# Side-chain replacements in a nanobody against Spore-associated protein A

Target, Spore-associated protein A from Actinomycetes: MALTKGTVYLTYNSATGKNCVVTVRNSSGAALYMTAEVAVADTYPNSNVQDVGFYTSYAGPVYVNAAGKCVAWGGNIDYSGRWNGRSNCG

Starting nanobody, numbered sequentially along the chain: QVQLQESGGGLVQAGGSLRLSCAASAADLRYYPVGWYRQAPGKERAAAAAATPLGVTVAADSVKGRFTISRDNAKNTVYLQMNSLKPEDTAVYYCAAGYRNSDGLVYWGQGTQVTVSS

Modelled complex:
């Protein structure tokens, strides 16, 4: 998912069944509020795995095992963010 | 439209404490990441502290252990407790909030001046 200041990536490893989220800035700089989050959608927020901090380049990676389930995921850069509450349900 | 109003700034001696408030209207801050940043004269804005909607808090290394962010959802207000203040903490403090899935829609307060004298 594209953000104004970067990109939130969702990847899947079929060998492990894990989903991975990383939020990457378009350019490195002063530390900003950044997040990367991933969860099993049906058990959000209890399953949510998150990396939250003031970062210069990226947040994450964070992982969840959601093989055969829907994923909730997203990320934030400087309070501007994107969230998809239900994807990859397969 | 979401509006944020900071208060609680002022003049304090080094070693003192202040609590800043950020009250919101037209939106329930419970669902927003909220944070404080500060800007000293002639310097770039710097992050100070932030809180996620799920209750995770972070603080910049320069203020870690001295500043604590908290929320009062009943008053729709976020606080920054500042302890052991130093002259280097002198700045205008701004609160910011952004909706989780509203890329590019970030709301900012007008700022409140904090001055720490030695």
């Amino acid at each position: 998912m594209a953000l104004t200041k970067g990109t939130v990536y969702l990847t899947y490893n079929s060998a492990t069944g894990k989903n991975c989220v990383v939020t990457v800035r378009n350019s490195s700089g002063a530390a900003l509020y950044m997040t990367a989050e991933v969860a099993v959608a049906d058990t959000y927020p209890n399953s949510n795995v998150q990396d939250v901090g003031f970062y210069t380049s990226y947040a994450g990676p964070v992982y969840v095992n959601a093989a055969g389930k829907c994923v909730a995921w997203g990320g934030n850069i400087d309070y501007s963010g994107r969230w998809n509450g239900r994807s990859n349900c397969g | 439209q979401v509006q944020l109003q900071e208060s609680g700034g002022g003049l304090v001696q080094a070693g003192g404490s202040l609590r800043l408030s950020c009250a919101a209207s037209a939106a329930d801050l419970r669902y927003y990441p909220v944070g404080w940043y500060r800007q000293a004269p002639g310097k770039e804005r710097a992050a100070a502290a932030a809180a996620t909607p799920l209750g995770v808090t972070v603080a910049a290394d320069s203020v870690k252990g001295r500043f604590t962010i908290s929320r009062d959802n009943a008053k729709n207000t976020v606080y920054l407790q500042m302890n052991s203040l130093k002259p280097e903490d002198t700045a205008v403090y701004y609160c910011a909030a952004g909706y989780r899935n509203s890329d590019g829609l970030v709301y900012w307060g007008q700022g409140t001046q904090v001055t720490v004298s030695s």

Every structure here, and every gain, loss or tie, was computed rather than measured.

## Pro33His

Predicted affinity was much higher with Pro33His in CDR1. Proline had rested against the target's Tyr33 and Tyr79. Histidine still lay against Tyr33, but also hydrogen-bonded to it and reached Asn76 in place of Tyr79. A ring able to both stack and hydrogen-bond probably suited this aromatic, partly polar patch. The variant became the parent sequence.

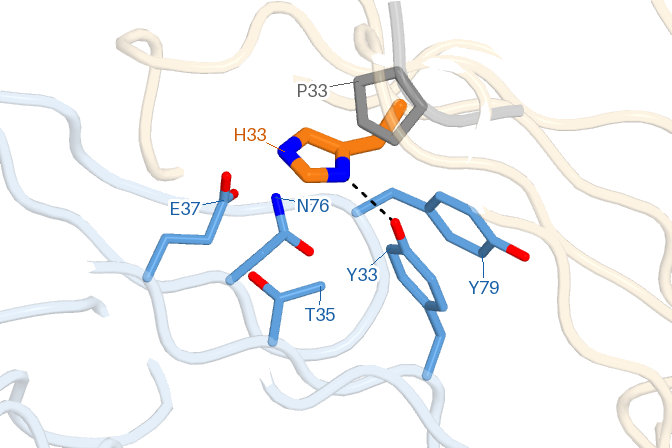
Pro33His near target Tyr33, Asn76 and Tyr79, with the old side chain in gray, the new one in orange and target residues in blue. Only one of the repeated predictions is pictured each time, with dashes for its possible hydrogen bonds; a bond that most other predictions lack is treated as absent in the text.

## Ala51Ile

Ala51Ile in CDR2 was predicted to be harmless, but no improvement. Both side chains only grazed the target's Tyr33, so the added bulk apparently found nothing to fill. The parent sequence was kept.

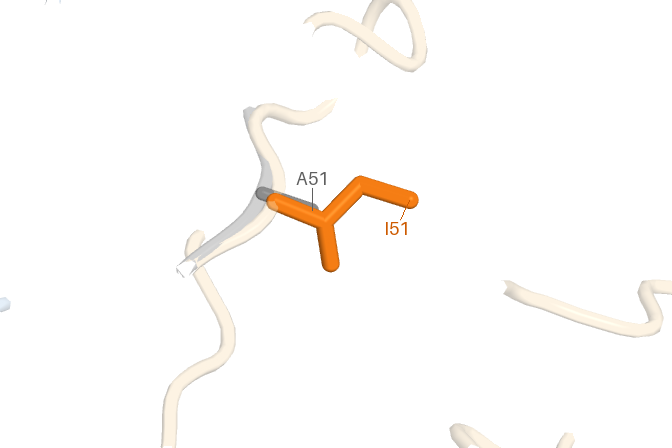
Ala51Ile, with no target residue near enough to be drawn.

## His33Asp/Thr52Ser/Leu54Asp/Ser102Glu

This variant scored below the parent sequence and was dropped. Asp33 hydrogen-bonded to the target's Tyr33 and Asn76, but Ser52 loosened the contact with target Val52. Asp54 traded leucine's packing against target Tyr44, Pro45 and Asn48 for a hydrogen bond to Gln50, and Glu102 in CDR3 lost the backbone bond to target Gly81. The new polar contacts may not have repaid these losses.

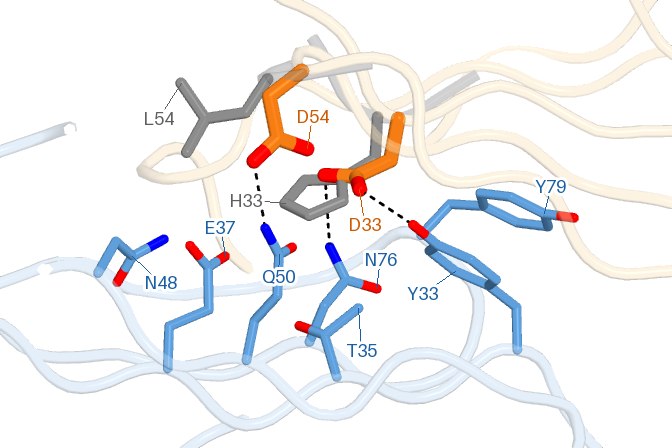
His33Asp and Leu54Asp with target Tyr33, Asn48, Gln50 and Asn76.

## Ala51Met/Thr52Asn/Ser102Asp/Leu105Asn

Together, these replacements were computed to be favorable, and the variant became the parent sequence. Met51 and Asn52 each gained a hydrogen bond from their backbone to the target's Tyr33, while Asn52 stayed against target Val52. Asp102 preserved the backbone bond to target Gly81, and position 105 still only brushed target Ser80. Firmer anchoring of CDR2 was a plausible cause, though no single replacement could be credited.

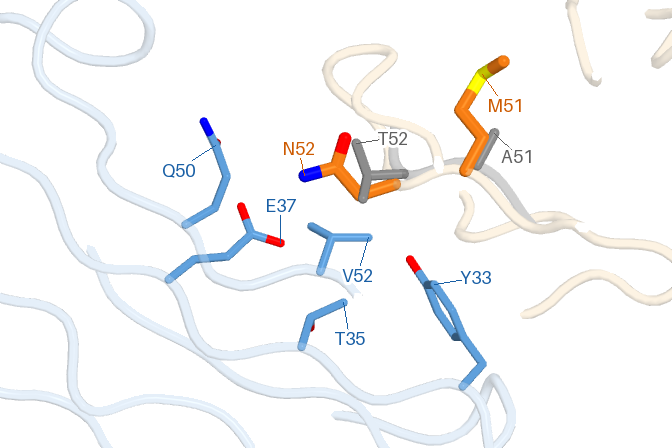
Thr52Asn and Ala51Met beside target Tyr33, Gln50 and Val52.

## Val56Ala/Asp103Ala

Predicted affinity was essentially unchanged, so the parent sequence stayed. Ala56 kept touching the target's Val52 but no longer Gln50. Ala103 lacked aspartate's side-chain hydrogen bonds, yet its backbone bonded to target Thr4, Ser80 and Gly81, and it still lay against Leu3 and Arg82. New bonds from binder Asn52 to target Gln50 and binder Asn101 to target Arg82 may have offset the losses.

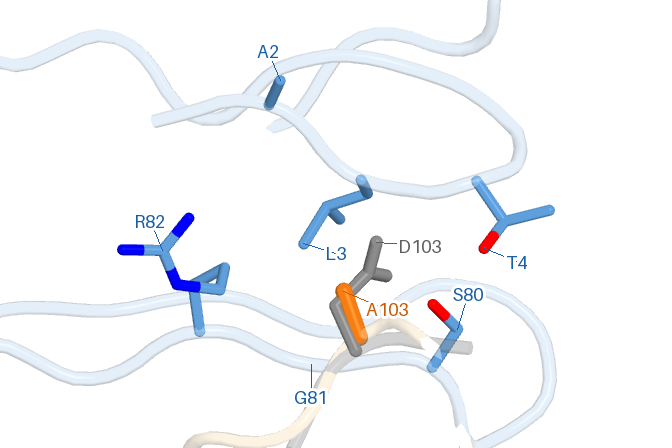
Asp103Ala among target Leu3, Thr4, Ser80, Gly81 and Arg82.

## Asp103Ser/Val106Ala

This CDR3 pair was predicted to be harmful and was not kept. Ser103 made the same contacts that alanine had. Ala106 still met the target's Tyr79 but lost valine's contact with Ser80. Since alanine at 103 had been tolerated, suspicion fell on the smaller side chain at 106, although neither replacement was tested alone.

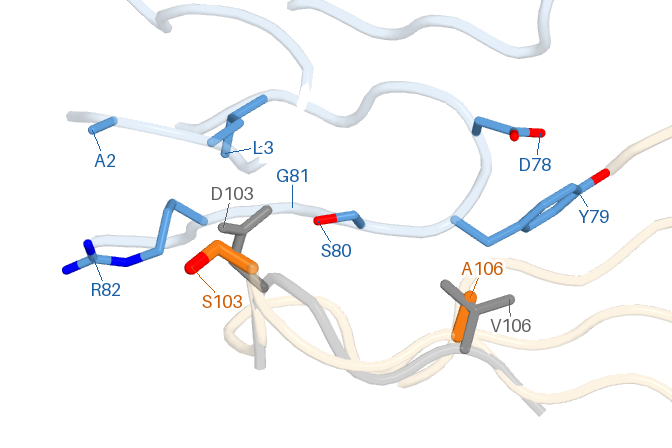
Asp103Ser and Val106Ala near target Leu3, Tyr79, Ser80 and Arg82.

## Val34Thr/Leu54Met/Val56Leu/Asp102His

Predicted affinity was lower, and the parent sequence was retained. Met54 covered the target's Tyr44, Pro45 and Asn48 as leucine had, and Leu56 still met Gln50 and Val52. His102 kept the backbone bond to target Gly81, while position 34 stayed at the fringe of target Tyr79. The contacts did not explain the decline.

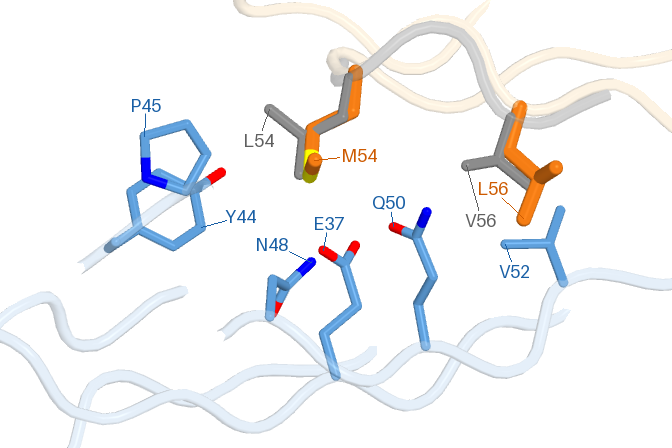
Leu54Met and Val56Leu facing target Tyr44, Pro45, Asn48, Gln50 and Val52.

## Ala59Leu

Ala59Leu in CDR2 scored level with the parent sequence and was not adopted. Leucine could in principle cover an aromatic ring, but here it only skimmed the target's Phe54, as alanine had.

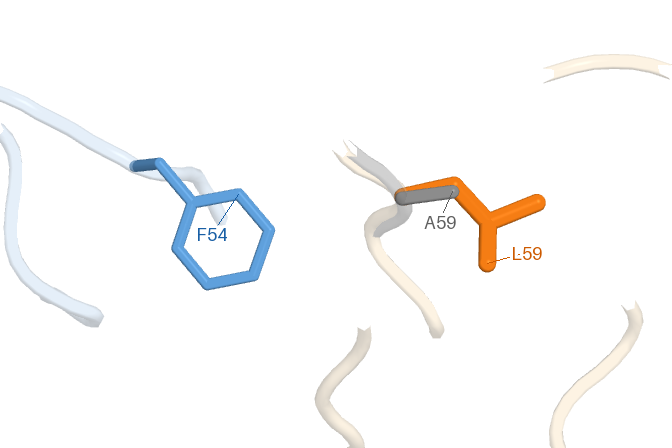
Ala59Leu beside target Phe54.

## Gly35Val/Arg100Met/Asp103Tyr/Val106Ala

The combination was computed to be unfavorable and was discarded. Val35 gained contact with the target's Tyr33. Met100 stayed against target Trp83 but lost arginine's hydrogen bond to Tyr44, and Tyr103 made none of aspartate's bonds to target Thr4, Ser80 and Gly81. Ala106 again let go of target Ser80. Stripping hydrogen bonds from CDR3 probably outweighed the new packing.

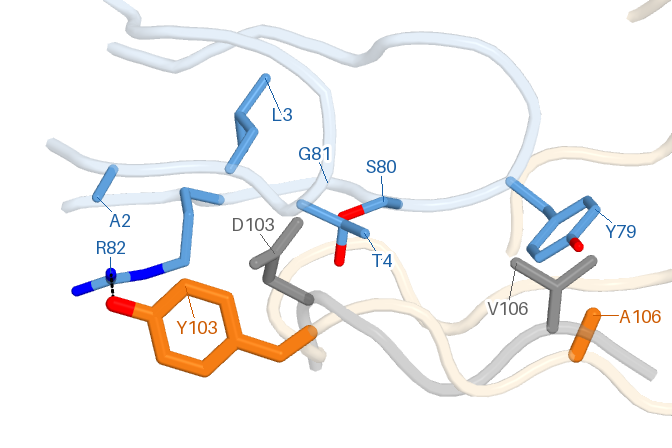
Asp103Tyr and Val106Ala with target Leu3, Thr4, Tyr79, Ser80 and Arg82.

## His33Gln/Leu54Phe/Arg100Asp/Val106Ile

These replacements scored below the parent sequence, which remained in place. Gln33 preserved the hydrogen bond to the target's Tyr33 and Ile106 matched valine's contacts, while Phe54 lost target Asn48. Asp100 gave up arginine's links to target Tyr44, Arg82 and Trp83. It bonded to target Asn76 instead, but brought its negative charge close to Glu37, a likely source of repulsion. Binder residues 51 and 52 also lost their backbone bonds to target Tyr33.

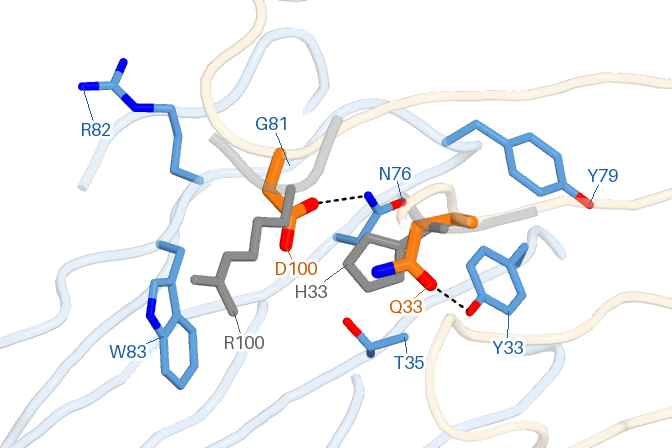
His33Gln and Arg100Asp near target Tyr33, Asn76, Arg82 and Trp83.

## Ala96Val/Gly98Tyr

Predicted affinity was far lower for this CDR3 variant, and it was set aside. Where Gly98 had hardly met the target, tyrosine lay against Tyr79 and hydrogen-bonded to Asn76 and the backbone of Asp78. However, Val96 lost alanine's contact with target Tyr79, and binder His33 lost target Thr35 and Asn76. The large ring may have displaced useful neighbors, a cost that even a new salt bridge from binder Arg100 to target Glu37 did not cover.

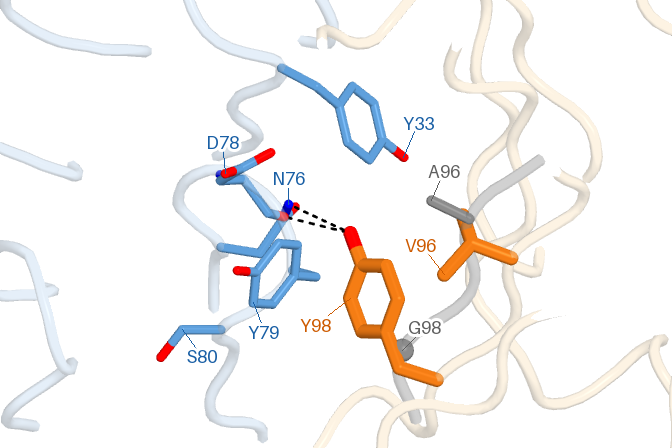
Gly98Tyr and Ala96Val around target Asn76, Asp78 and Tyr79.

## Gly35Ala/Gly98Arg

Replacing both glycines was predicted to be harmful, leaving the parent sequence unchanged. Ala35 made no lasting target contact. Arg98 hydrogen-bonded to the target's Asn76 and the backbones of Tyr79 and Gly81, but binder Ala50 lost target Phe54 and Tyr79, and binder His33 lost target Thr35. As with tyrosine, a large residue at 98 seemed to gain contacts at the expense of others.

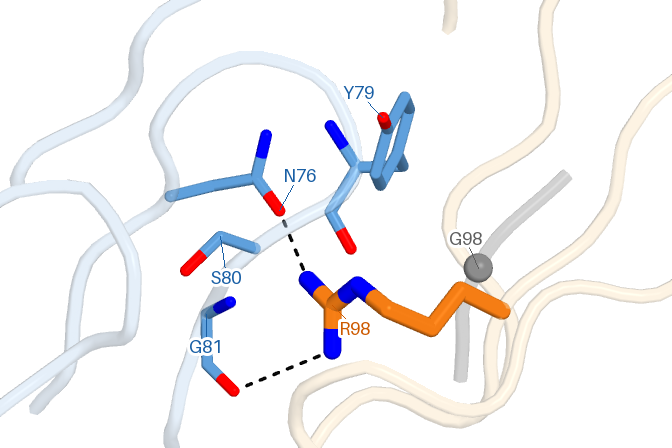
Gly98Arg next to target Asn76, Tyr79 and Gly81.

## Val56Gly/Ala96Phe

This variant scored above the parent sequence and took its place. Gly56 largely withdrew from the target's Gln50 and Val52, and binder Asn52 gained a hydrogen bond to Gln50, though that bond had also appeared in unsuccessful variants. Phe96 met target Tyr79 as alanine had, but offered a whole aromatic ring. The binder's framework Arg45 also formed a salt bridge with target Asp78. Better coverage of Tyr79 may have helped, but the two replacements were never separated.

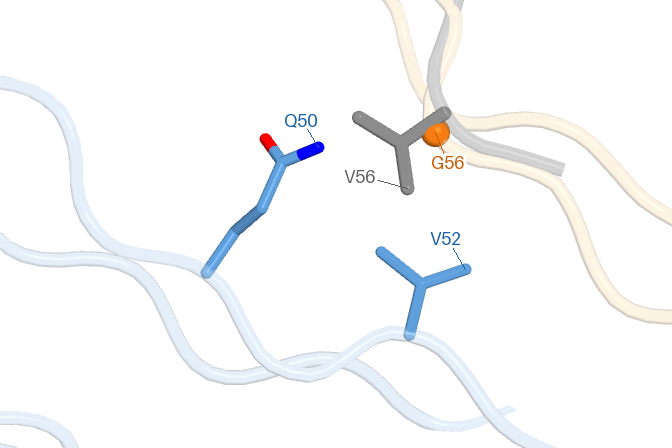
Val56Gly beside target Gln50 and Val52.

## Asn52Ser/Arg100Pro

The pair was computed to be unfavorable and was rejected. In the new parent sequence, Asn52 hydrogen-bonded to the target's Glu37 and Gln50 and lay against Val52. The shorter serine held Gln50 and the backbone bond to Tyr33, but lost Glu37 and Val52. Pro100 retained the backbone bond to target Arg82 while losing Tyr44 and Trp83. Both positions appeared to benefit from longer reach.

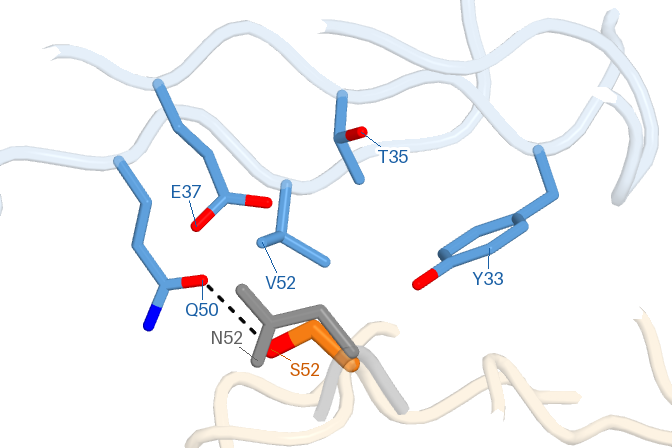
Asn52Ser with target Tyr33, Glu37, Gln50 and Val52.

## Asp103Tyr

On its own, Asp103Tyr was predicted to be very harmful, so aspartate stayed. Tyrosine lay against the target's Ala2, Leu3, Thr4 and Arg82, but every hydrogen bond from this position to Thr4, Ser80 and Gly81 disappeared. Alanine and serine had maintained backbone bonds there, which suggested that the ring was too bulky to let the loop seat properly.

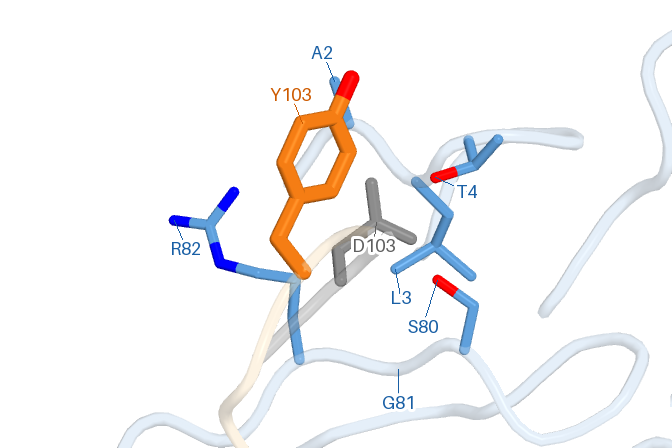
Asp103Tyr among target Ala2, Leu3, Thr4, Ser80, Gly81 and Arg82.

## Asn52Phe/Arg100Val

This variant scored far below the parent sequence and was abandoned. The complex could not be modelled reliably, so its contacts were unknown. Neither hydrophobic side chain could have reproduced the hydrogen bonds from Asn52 to the target's Glu37 and Gln50, or from Arg100 to target Tyr44.

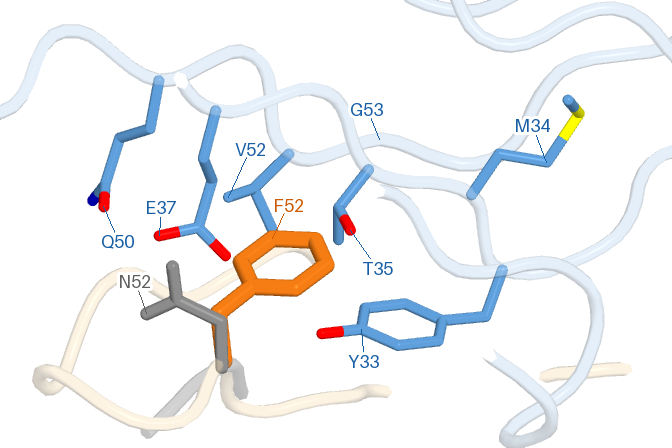
Asn52Phe laid onto the parent sequence's pose, near target Tyr33, Glu37, Gln50 and Val52.

## Asn52Arg/Gly56Pro/Thr57Ser/Asp102Tyr

Predicted affinity was much lower with this set, and it went no further. Arg52 formed a salt bridge with the target's Glu37 but lost the hydrogen bonds to Tyr33 and Gln50. Pro56 restored packing against target Gln50 and Val52, Ser57 drifted out of contact, and Tyr102 kept the backbone bond to target Gly81. Binder Leu54 lost target Asn48, and binder Arg100 lost its backbone bond to target Arg82. Crowding in CDR2 may have shifted the wider interface.

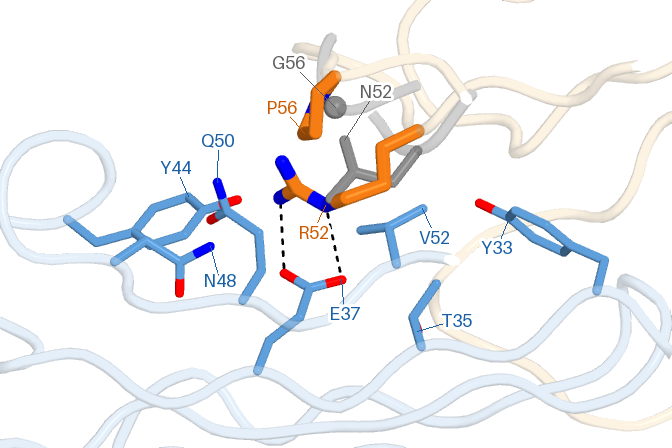
Asn52Arg and Gly56Pro facing target Tyr33, Glu37, Gln50 and Val52.

## Arg100Lys/Asp102Asn

Though chemically conservative, these replacements were computed to be strongly unfavorable, and the parent sequence stood. Asn102 maintained the backbone bond to the target's Gly81. Lys100 lost the bonds to target Tyr44 and Arg82 and only brushed Trp83. Positive charge alone seemed insufficient, perhaps because arginine's flat guanidinium group can both hydrogen-bond and lie against an aromatic ring.

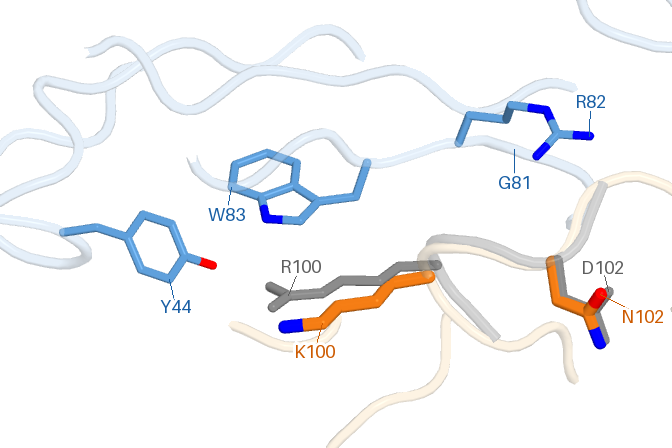
Arg100Lys and Asp102Asn near target Tyr44, Gly81, Arg82 and Trp83.

## Thr57Val/Arg100Ala

This variant was predicted to be very harmful and was not retained. Val57, like threonine, only grazed the target's Val52. Ala100 kept the backbone bond to target Arg82 but could reach neither Tyr44 nor Trp83, and binder Asn52 lost its bond to target Glu37. Removing arginine's side chain was the likelier cause.

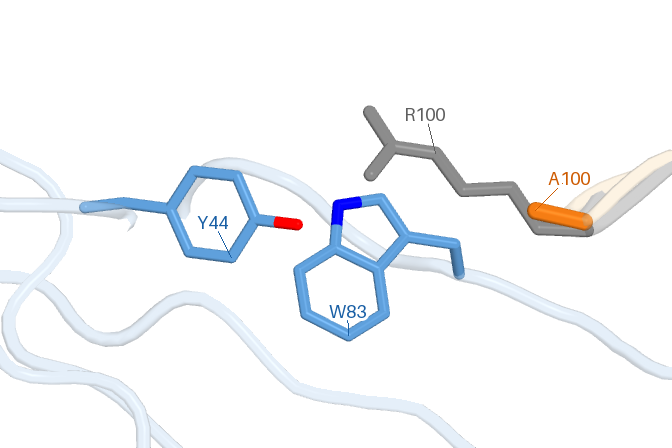
Arg100Ala with target Tyr44 and Trp83.

## The resulting design

The best design carried Pro33His/Ala51Met/Thr52Asn/Val56Gly/Ala96Phe/Ser102Asp/Leu105Asn. Its predicted affinity was far higher than that of the starting nanobody, and its interface was modelled with confidence.

Its sequence: QVQLQESGGGLVQAGGSLRLSCAASAADLRYYHVGWYRQAPGKERAAAAAMNPLGGTVAADSVKGRFTISRDNAKNTVYLQMNSLKPEDTAVYYCFAGYRNDDGNVYWGQGTQVTVSS

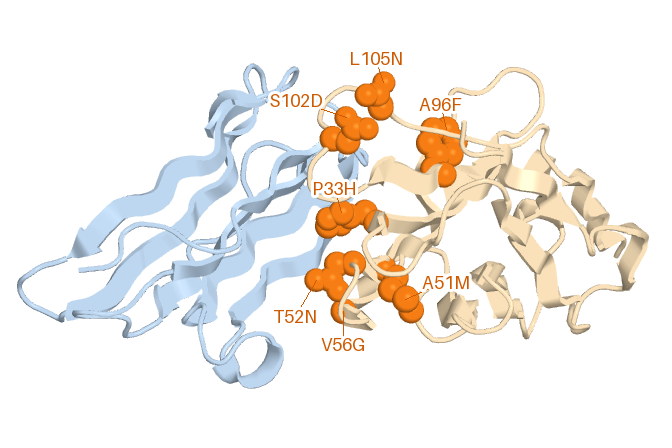
The whole complex, with the target in pale blue, the binder in pale orange and side chains that differ from the start as orange spheres.

## What the predictions favored

The predictions favored a binder that covered the target's exposed aromatic residues while hydrogen-bonding around them. The clearest gain came from histidine at binder position 33, against target Tyr33. In CDR2, the preferred design had a medium-sized polar Asn52 reaching target Glu37 and Gln50, a hydrophobic Leu54 over target Tyr44 and Pro45, and Ala50 and Val58 against target Phe54. Binder Phe96 and Val106 covered target Tyr79, while framework Tyr37 and Arg45 engaged target Asp78. Asn52, Gly56 and Phe96 were supported only in combinations.

CDR3 fared best with its backbone bonded along target Ser80 to Trp83. That went with arginine at 100, spanning target Tyr44 and Trp83, and a compact residue at 103, where aspartate supplied side-chain bonds. Every variant lacking Arg100 scored below its parent sequence, although each also carried other replacements.

The predictions argued most directly against tyrosine at binder position 103. More tentatively, they disfavored large residues at 52 and 98, alanine at 106, and a negative charge near target Glu37. Extra bulk at 51 or 59 brought nothing by itself, and new contacts tended not to pay when they displaced existing ones.